# Side-chain substitutions in a nanobody modelled against SoxY

A protein surface that mixes β-strands and loops, with aliphatic side chains next to charged ones, asks a binder to cover nonpolar atoms without stranding polar groups away from water. The target here, the sulfur oxidation protein SoxY from Pseudomonadota, presents such a site. All structures and mutational effects come from computation, and none was measured experimentally.

Target sequence: MAATQPALPELIARLTDGAVPVRGRITLEIPALVENGNSVDTRIVVECPMTEADHVRWIHLIAEKNPFPDMARFHLGPRSGRAEVATTLRLATSQKVTAVAALSTGSYLMSDADVVVTLSACIDGG

Starting nanobody: DVQLVESGGGLVQAGGSLRVSCAASGRTEAIYYMGWFRQAPGKEREFVAAIILSDGSTYYADSVKGRFTISRDSAKNTVYLQMNSLKPEDTAVYYCAALDTIVTNPRRAKERINYWGQGTQVTVSS

Numbering is sequential along each chain and follows no antibody scheme. Each step mutates the working design, the best nanobody so far, and is compared with it. Mutations carry forward only where stated.

## Step 1: E29D + Y32D + T101E

E29D + Y32D + T101E is predicted to be strongly damaging. Beforehand, binder Glu29 grazes target Leu33, binder Tyr32 rests on target Ala32, and binder Thr101 lies against target Glu29 and Ile30. The variant has no reliable placement. New carboxylates may suit this partly nonpolar, partly acidic patch poorly, but the mutations cannot be judged separately.

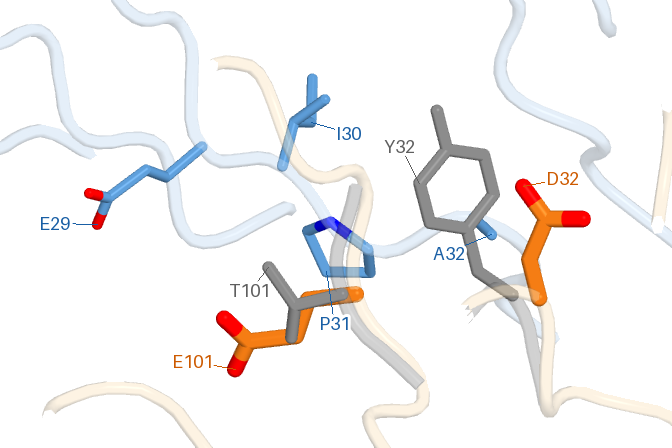
T101E and Y32D, overlaid on the earlier pose, are shown with SoxY Glu29 to Ala32 (old side chains gray, new ones orange, target blue). Only one of the repeated predictions is pictured each time, with dashes for its possible hydrogen bonds; the text counts only contacts that most of the models share.

## Step 2: I102H

Severe damage is predicted for I102H. Binder Ile102, in CDR3, pairs its backbone with target Ile30 and nestles against target Ile30, Ala32 and Ala113. Histidine gives no well-defined complex, probably because a flat, polar ring fits this aliphatic surface badly.

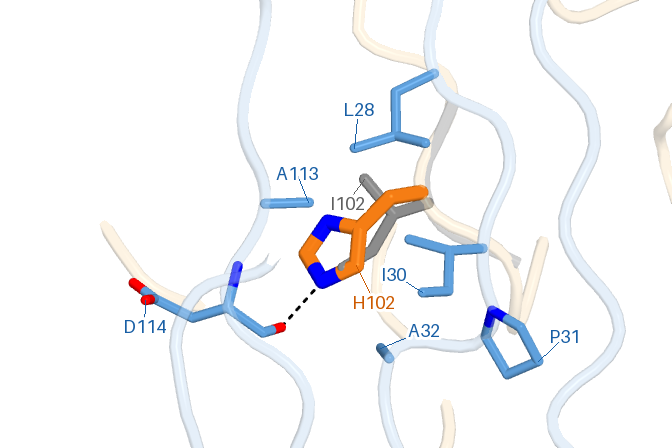
I102H is shown with SoxY residues including Ile30, Ala32 and Ala113.

## Step 3: R108K

R108K is predicted to be highly damaging. Binder Arg108 lies over target Thr27 and Val45 and forms a salt bridge with target Glu29. Lysine keeps the charge, yet the binding mode becomes uncertain. In this background, the reach or flat shape of the guanidinium group may matter.

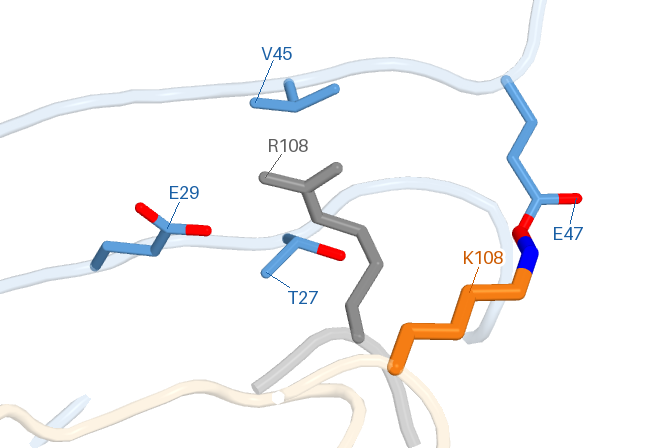
R108K is shown with SoxY Thr27, Glu29, Val45 and Glu47.

## Step 4: T101I

T101I is predicted to be strongly advantageous and enters the working design. Binder Thr101 touches target Glu29 and Ile30, whereas isoleucine settles against target Pro31. The mutation keeps the β-branching that suits an extended backbone and replaces a hydroxyl with hydrocarbon, plausibly a better partner for the proline ring.

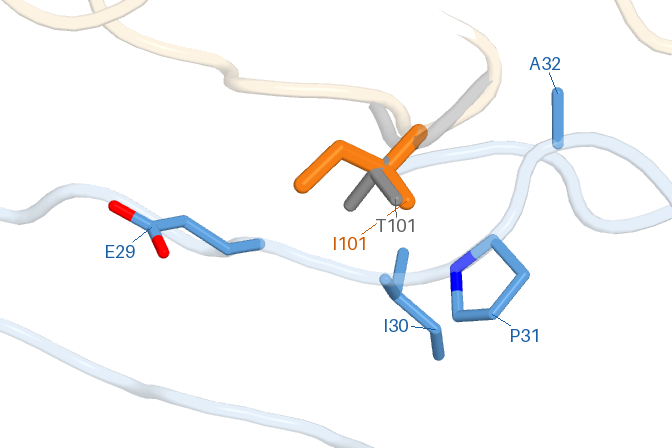
T101I is shown with SoxY Glu29, Ile30, Pro31 and Ala32.

## Step 5: D100L

The prediction for D100L is severely damaging. Binder Asp100 shares a main-chain hydrogen bond with target Ala32, and the leucine variant cannot be placed with confidence. Leucine offers the same backbone groups, so this contact does not explain the loss.

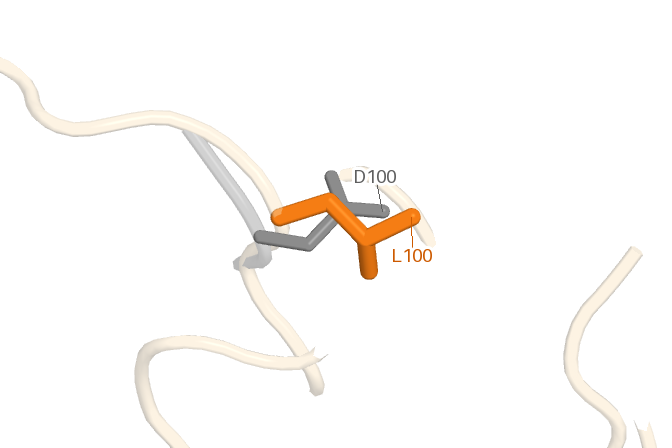
D100L is shown with no SoxY residue near enough to be drawn.

## Step 6: N105F + R108F + R112Y

Together, N105F + R108F + R112Y are predicted to be very damaging. Binder Asn105 touches target Thr27, while binder Arg108 and Arg112 form salt bridges with target Glu29. No dependable complex emerges with the aromatic replacements. Losing the ion pairs may outweigh any relief of repulsion between binder Arg112 and target Arg43, though added bulk could also contribute.

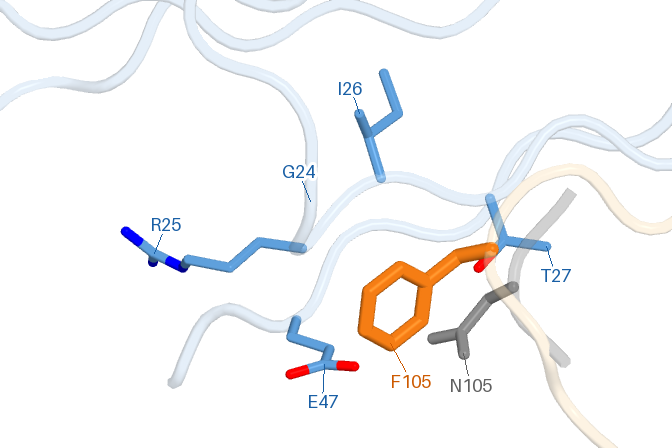
N105F is shown with SoxY Gly24 to Thr27 and Glu47.

## Step 7: R27M + I101D + R107I

R27M + I101D + R107I is predicted to be heavily damaging. In the working design, binder Arg27 brushes target Leu33, binder Ile101 covers target Pro31, and binder Arg107 forms an ion pair with target Glu47. The variant's position is unresolved. A combined shift toward negative charge plausibly disfavors a site bearing several glutamates.

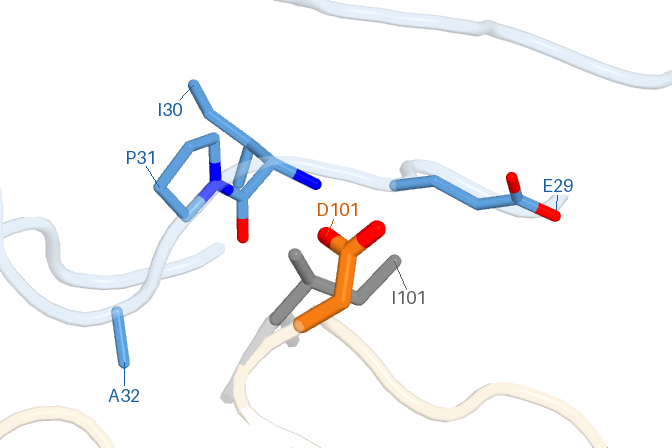
I101D is superposed on the earlier pose beside SoxY Glu29 to Ala32.

## Step 8: R108V

R108V has a strongly damaging predicted effect. Valine is uncharged, so it cannot keep the salt bridge from binder Arg108 to target Glu29, and it is probably too short to span target Thr27 and Val45. No convincing arrangement is found.

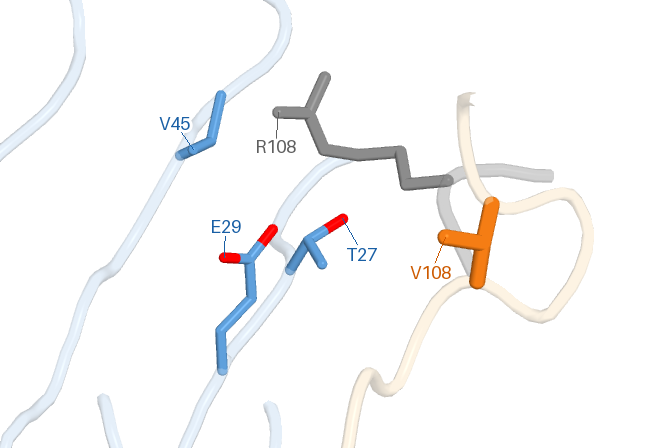
R108V is shown with SoxY Thr27, Glu29 and Val45.

## Step 9: V103A

V103A is predicted to be severely damaging. Binder Val103 leans on target Glu29, and trimming it to alanine leaves the complex ill defined. Both the smaller contact surface and alanine's weaker preference for an extended backbone could be responsible.

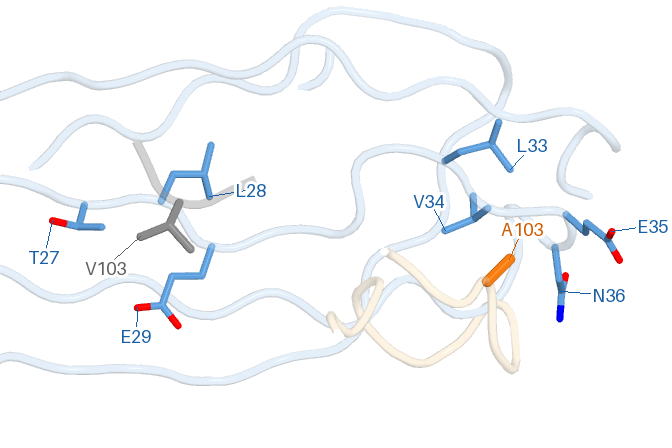
V103A is overlaid on the earlier pose, with SoxY Thr27 to Glu29 and Leu33 to Asn36.

## Step 10: Y32G + I102L + R108K

For Y32G + I102L + R108K, the predicted damage is large. Binder Tyr32 only skims target Ala32, binder Ile102 sits against target Ile30, Ala32 and Ala113, and binder Arg108 engages target Thr27, Glu29 and Val45. No clear binding mode survives. R108K alone is damaging in step 3, so this result says little about leucine or glycine at the other positions.

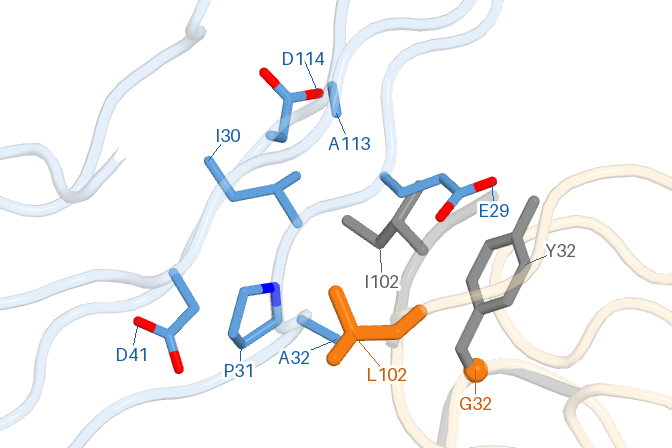
I102L and Y32G are laid onto the earlier pose, with SoxY residues including Ile30, Ala32 and Ala113.

## Step 11: S54R

S54R is predicted to be advantageous and is retained. Binder Ser54, in CDR2, has no persistent contact, whereas arginine hydrogen-bonds to the backbone of target Ala32 and Asp114. Binder Tyr32 also regains its contact with target Ala32. The longer side chain appears to bring donors to carbonyls that serine cannot reach.

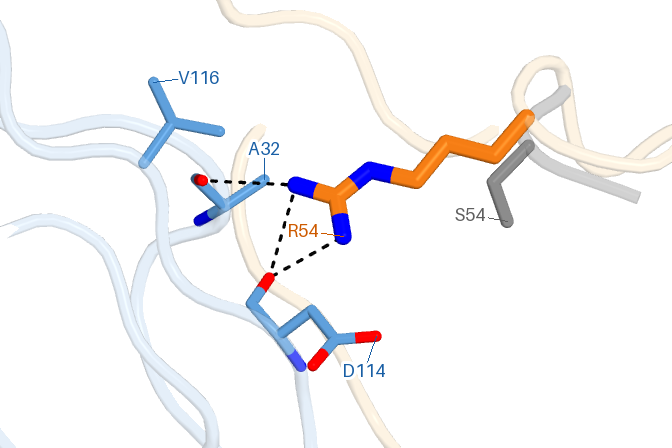
S54R is shown with SoxY Ala32, Asp114 and Val116.

## Step 12: A109R

A109R is predicted to be highly damaging. Binder Ala109 makes no lasting contact with SoxY, yet the arginine variant lacks a trustworthy orientation. The contacts offer no explanation, although extra bulk and charge might disturb a loop already rich in arginine.

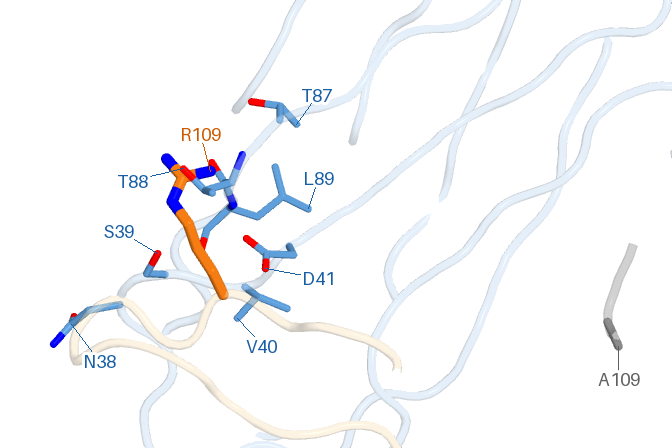
A109R is superposed on the earlier pose, with SoxY Asn38 to Asp41 and Thr87 to Leu89.

## Step 13: E29N + L99T + R108K

The combination E29N + L99T + R108K is predicted to be advantageous, and all three mutations are kept. Binder Asn29 preserves the contact with target Leu33 while removing a negative charge near target Glu35. Binder position 99 has no steady partner before or after. Binder Lys108 gives up arginine's contacts with target Thr27, Glu29 and Val45 for a salt bridge with target Glu47.

Elsewhere, binder Ile101 gains contact with target Glu29, and binder Tyr32 leaves target Ala32. Relieved repulsion and the new ion pair may both help, but neither is isolated. The contrast with steps 3 and 10 suggests that lysine's effect depends on the surrounding sequence.

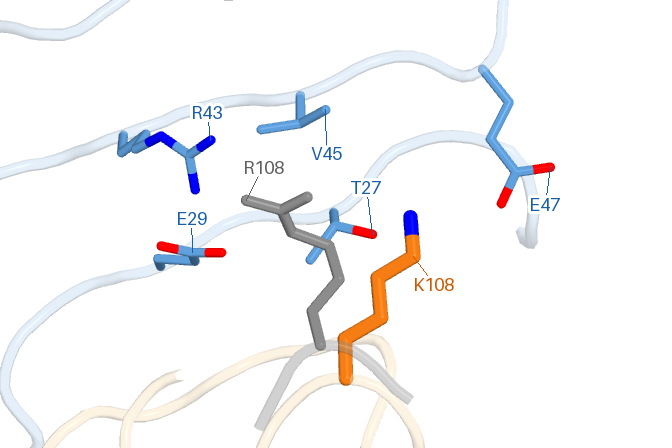
R108K is shown with SoxY Thr27, Glu29, Arg43, Val45 and Glu47.

## Step 14: R27P + V103Y + R112F

R27P + V103Y + R112F is predicted to be strongly damaging. Binder Arg27 by now hydrogen-bonds to the backbone of target Leu33 and pairs with target Glu35. Binder Val103 and Arg112 lie against target Glu29, the arginine also forming a salt bridge. The variant cannot be positioned reliably, perhaps through some mixture of lost ion pairs, aromatic crowding and proline's backbone constraint.

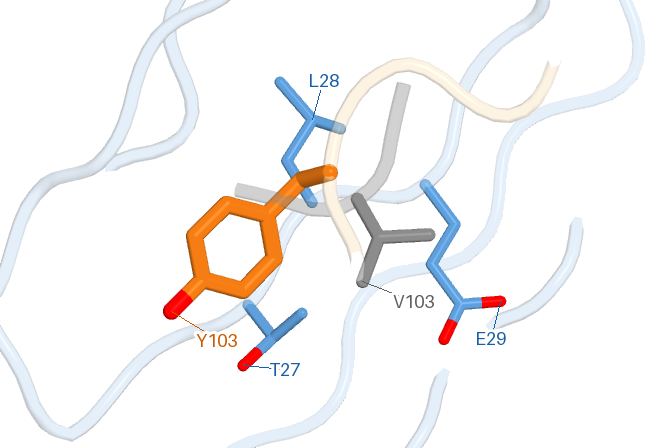
V103Y is overlaid on the earlier pose beside SoxY Thr27, Leu28 and Glu29.

## Step 15: N105F

On its own, N105F is predicted to be very damaging. Binder Asn105 rests against target Thr27, and phenylalanine yields no settled complex. A large nonpolar ring may not fit where the small amide does, which could also account for part of the loss in step 6.

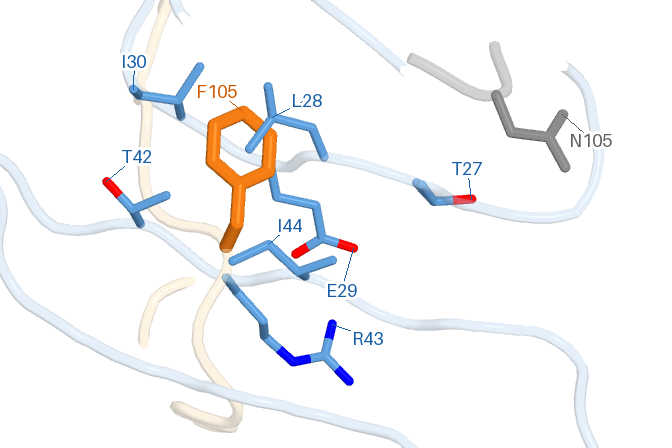
N105F is laid onto the earlier pose, with SoxY Thr27 to Ile30 and Thr42 to Ile44.

## Step 16: I101L + T104I + R112K

Heavy damage is predicted for I101L + T104I + R112K. Binder Ile101 contacts target Glu29 and Pro31, and binder Arg112 pairs with target Glu29. Binder Thr104 hydrogen-bonds to target Ser111 and, through both main chain and side chain, to the backbone of target Leu28. The variant's interface is indeterminate. Loss of the threonine hydroxyl is a plausible cause, but the other mutations may share responsibility.

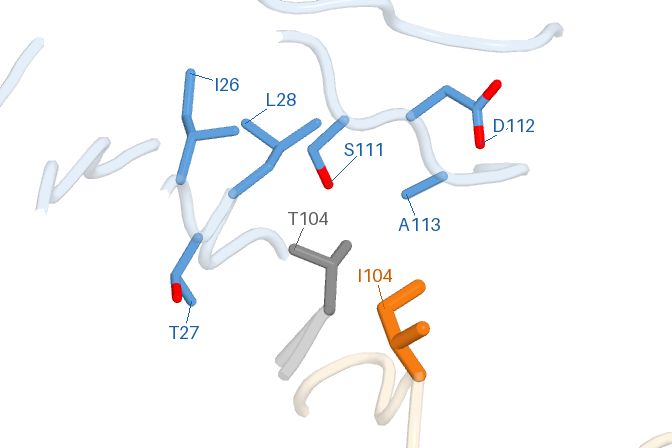
T104I is shown with SoxY Ile26 to Leu28 and Ser111 to Ala113.

## Final design and the preferences of the site

The best design is that of step 13. It carries E29N + S54R + L99T + T101I + R108K, a set predicted to be strongly advantageous over the start, and its interface is modelled with confidence.

Final sequence: DVQLVESGGGLVQAGGSLRVSCAASGRTNAIYYMGWFRQAPGKEREFVAAIILRDGSTYYADSVKGRFTISRDSAKNTVYLQMNSLKPEDTAVYYCAATDIIVTNPRKAKERINYWGQGTQVTVSS

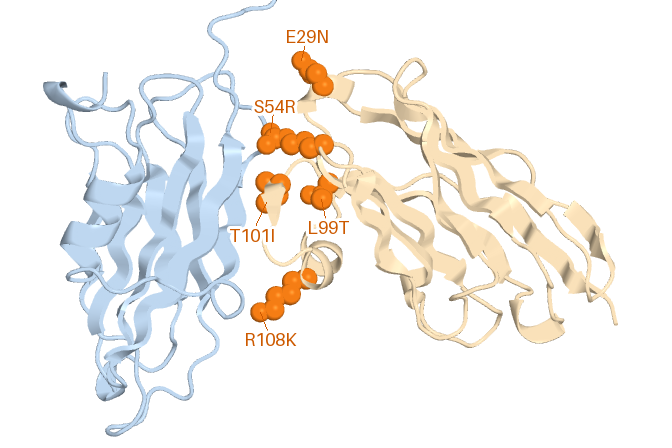
The final complex shows SoxY in pale blue and the nanobody in pale orange, with side chains that differ from the start as orange spheres.

The predictions favor a CDR3 whose Asp100, Ile102 and Thr104 pair backbone to backbone with target Ala32, Ile30 and Leu28. Along this binder segment they favor aspartate at 100, β-branched hydrocarbons at 101 to 103, probably a hydroxyl at 104, and a small polar residue at 105.

Around this core, the preferred side chains are long and positive: binder Arg27 meets target Glu35, binder Arg112 meets target Glu29, and binder Arg54 reaches the backbone of target Ala32 and Asp114. Binder position 108 takes arginine facing target Glu29 or, in a suitable background, lysine facing target Glu47. A neutral residue at binder position 29 may also help.

The predictions argue against adding acidic residues near the target's glutamates or exchanging the binder's salt-bridging residues for uncharged ones. They also disfavor a polar ring at binder position 102, truncation at 103, aromatic bulk at 105 and arginine at 109.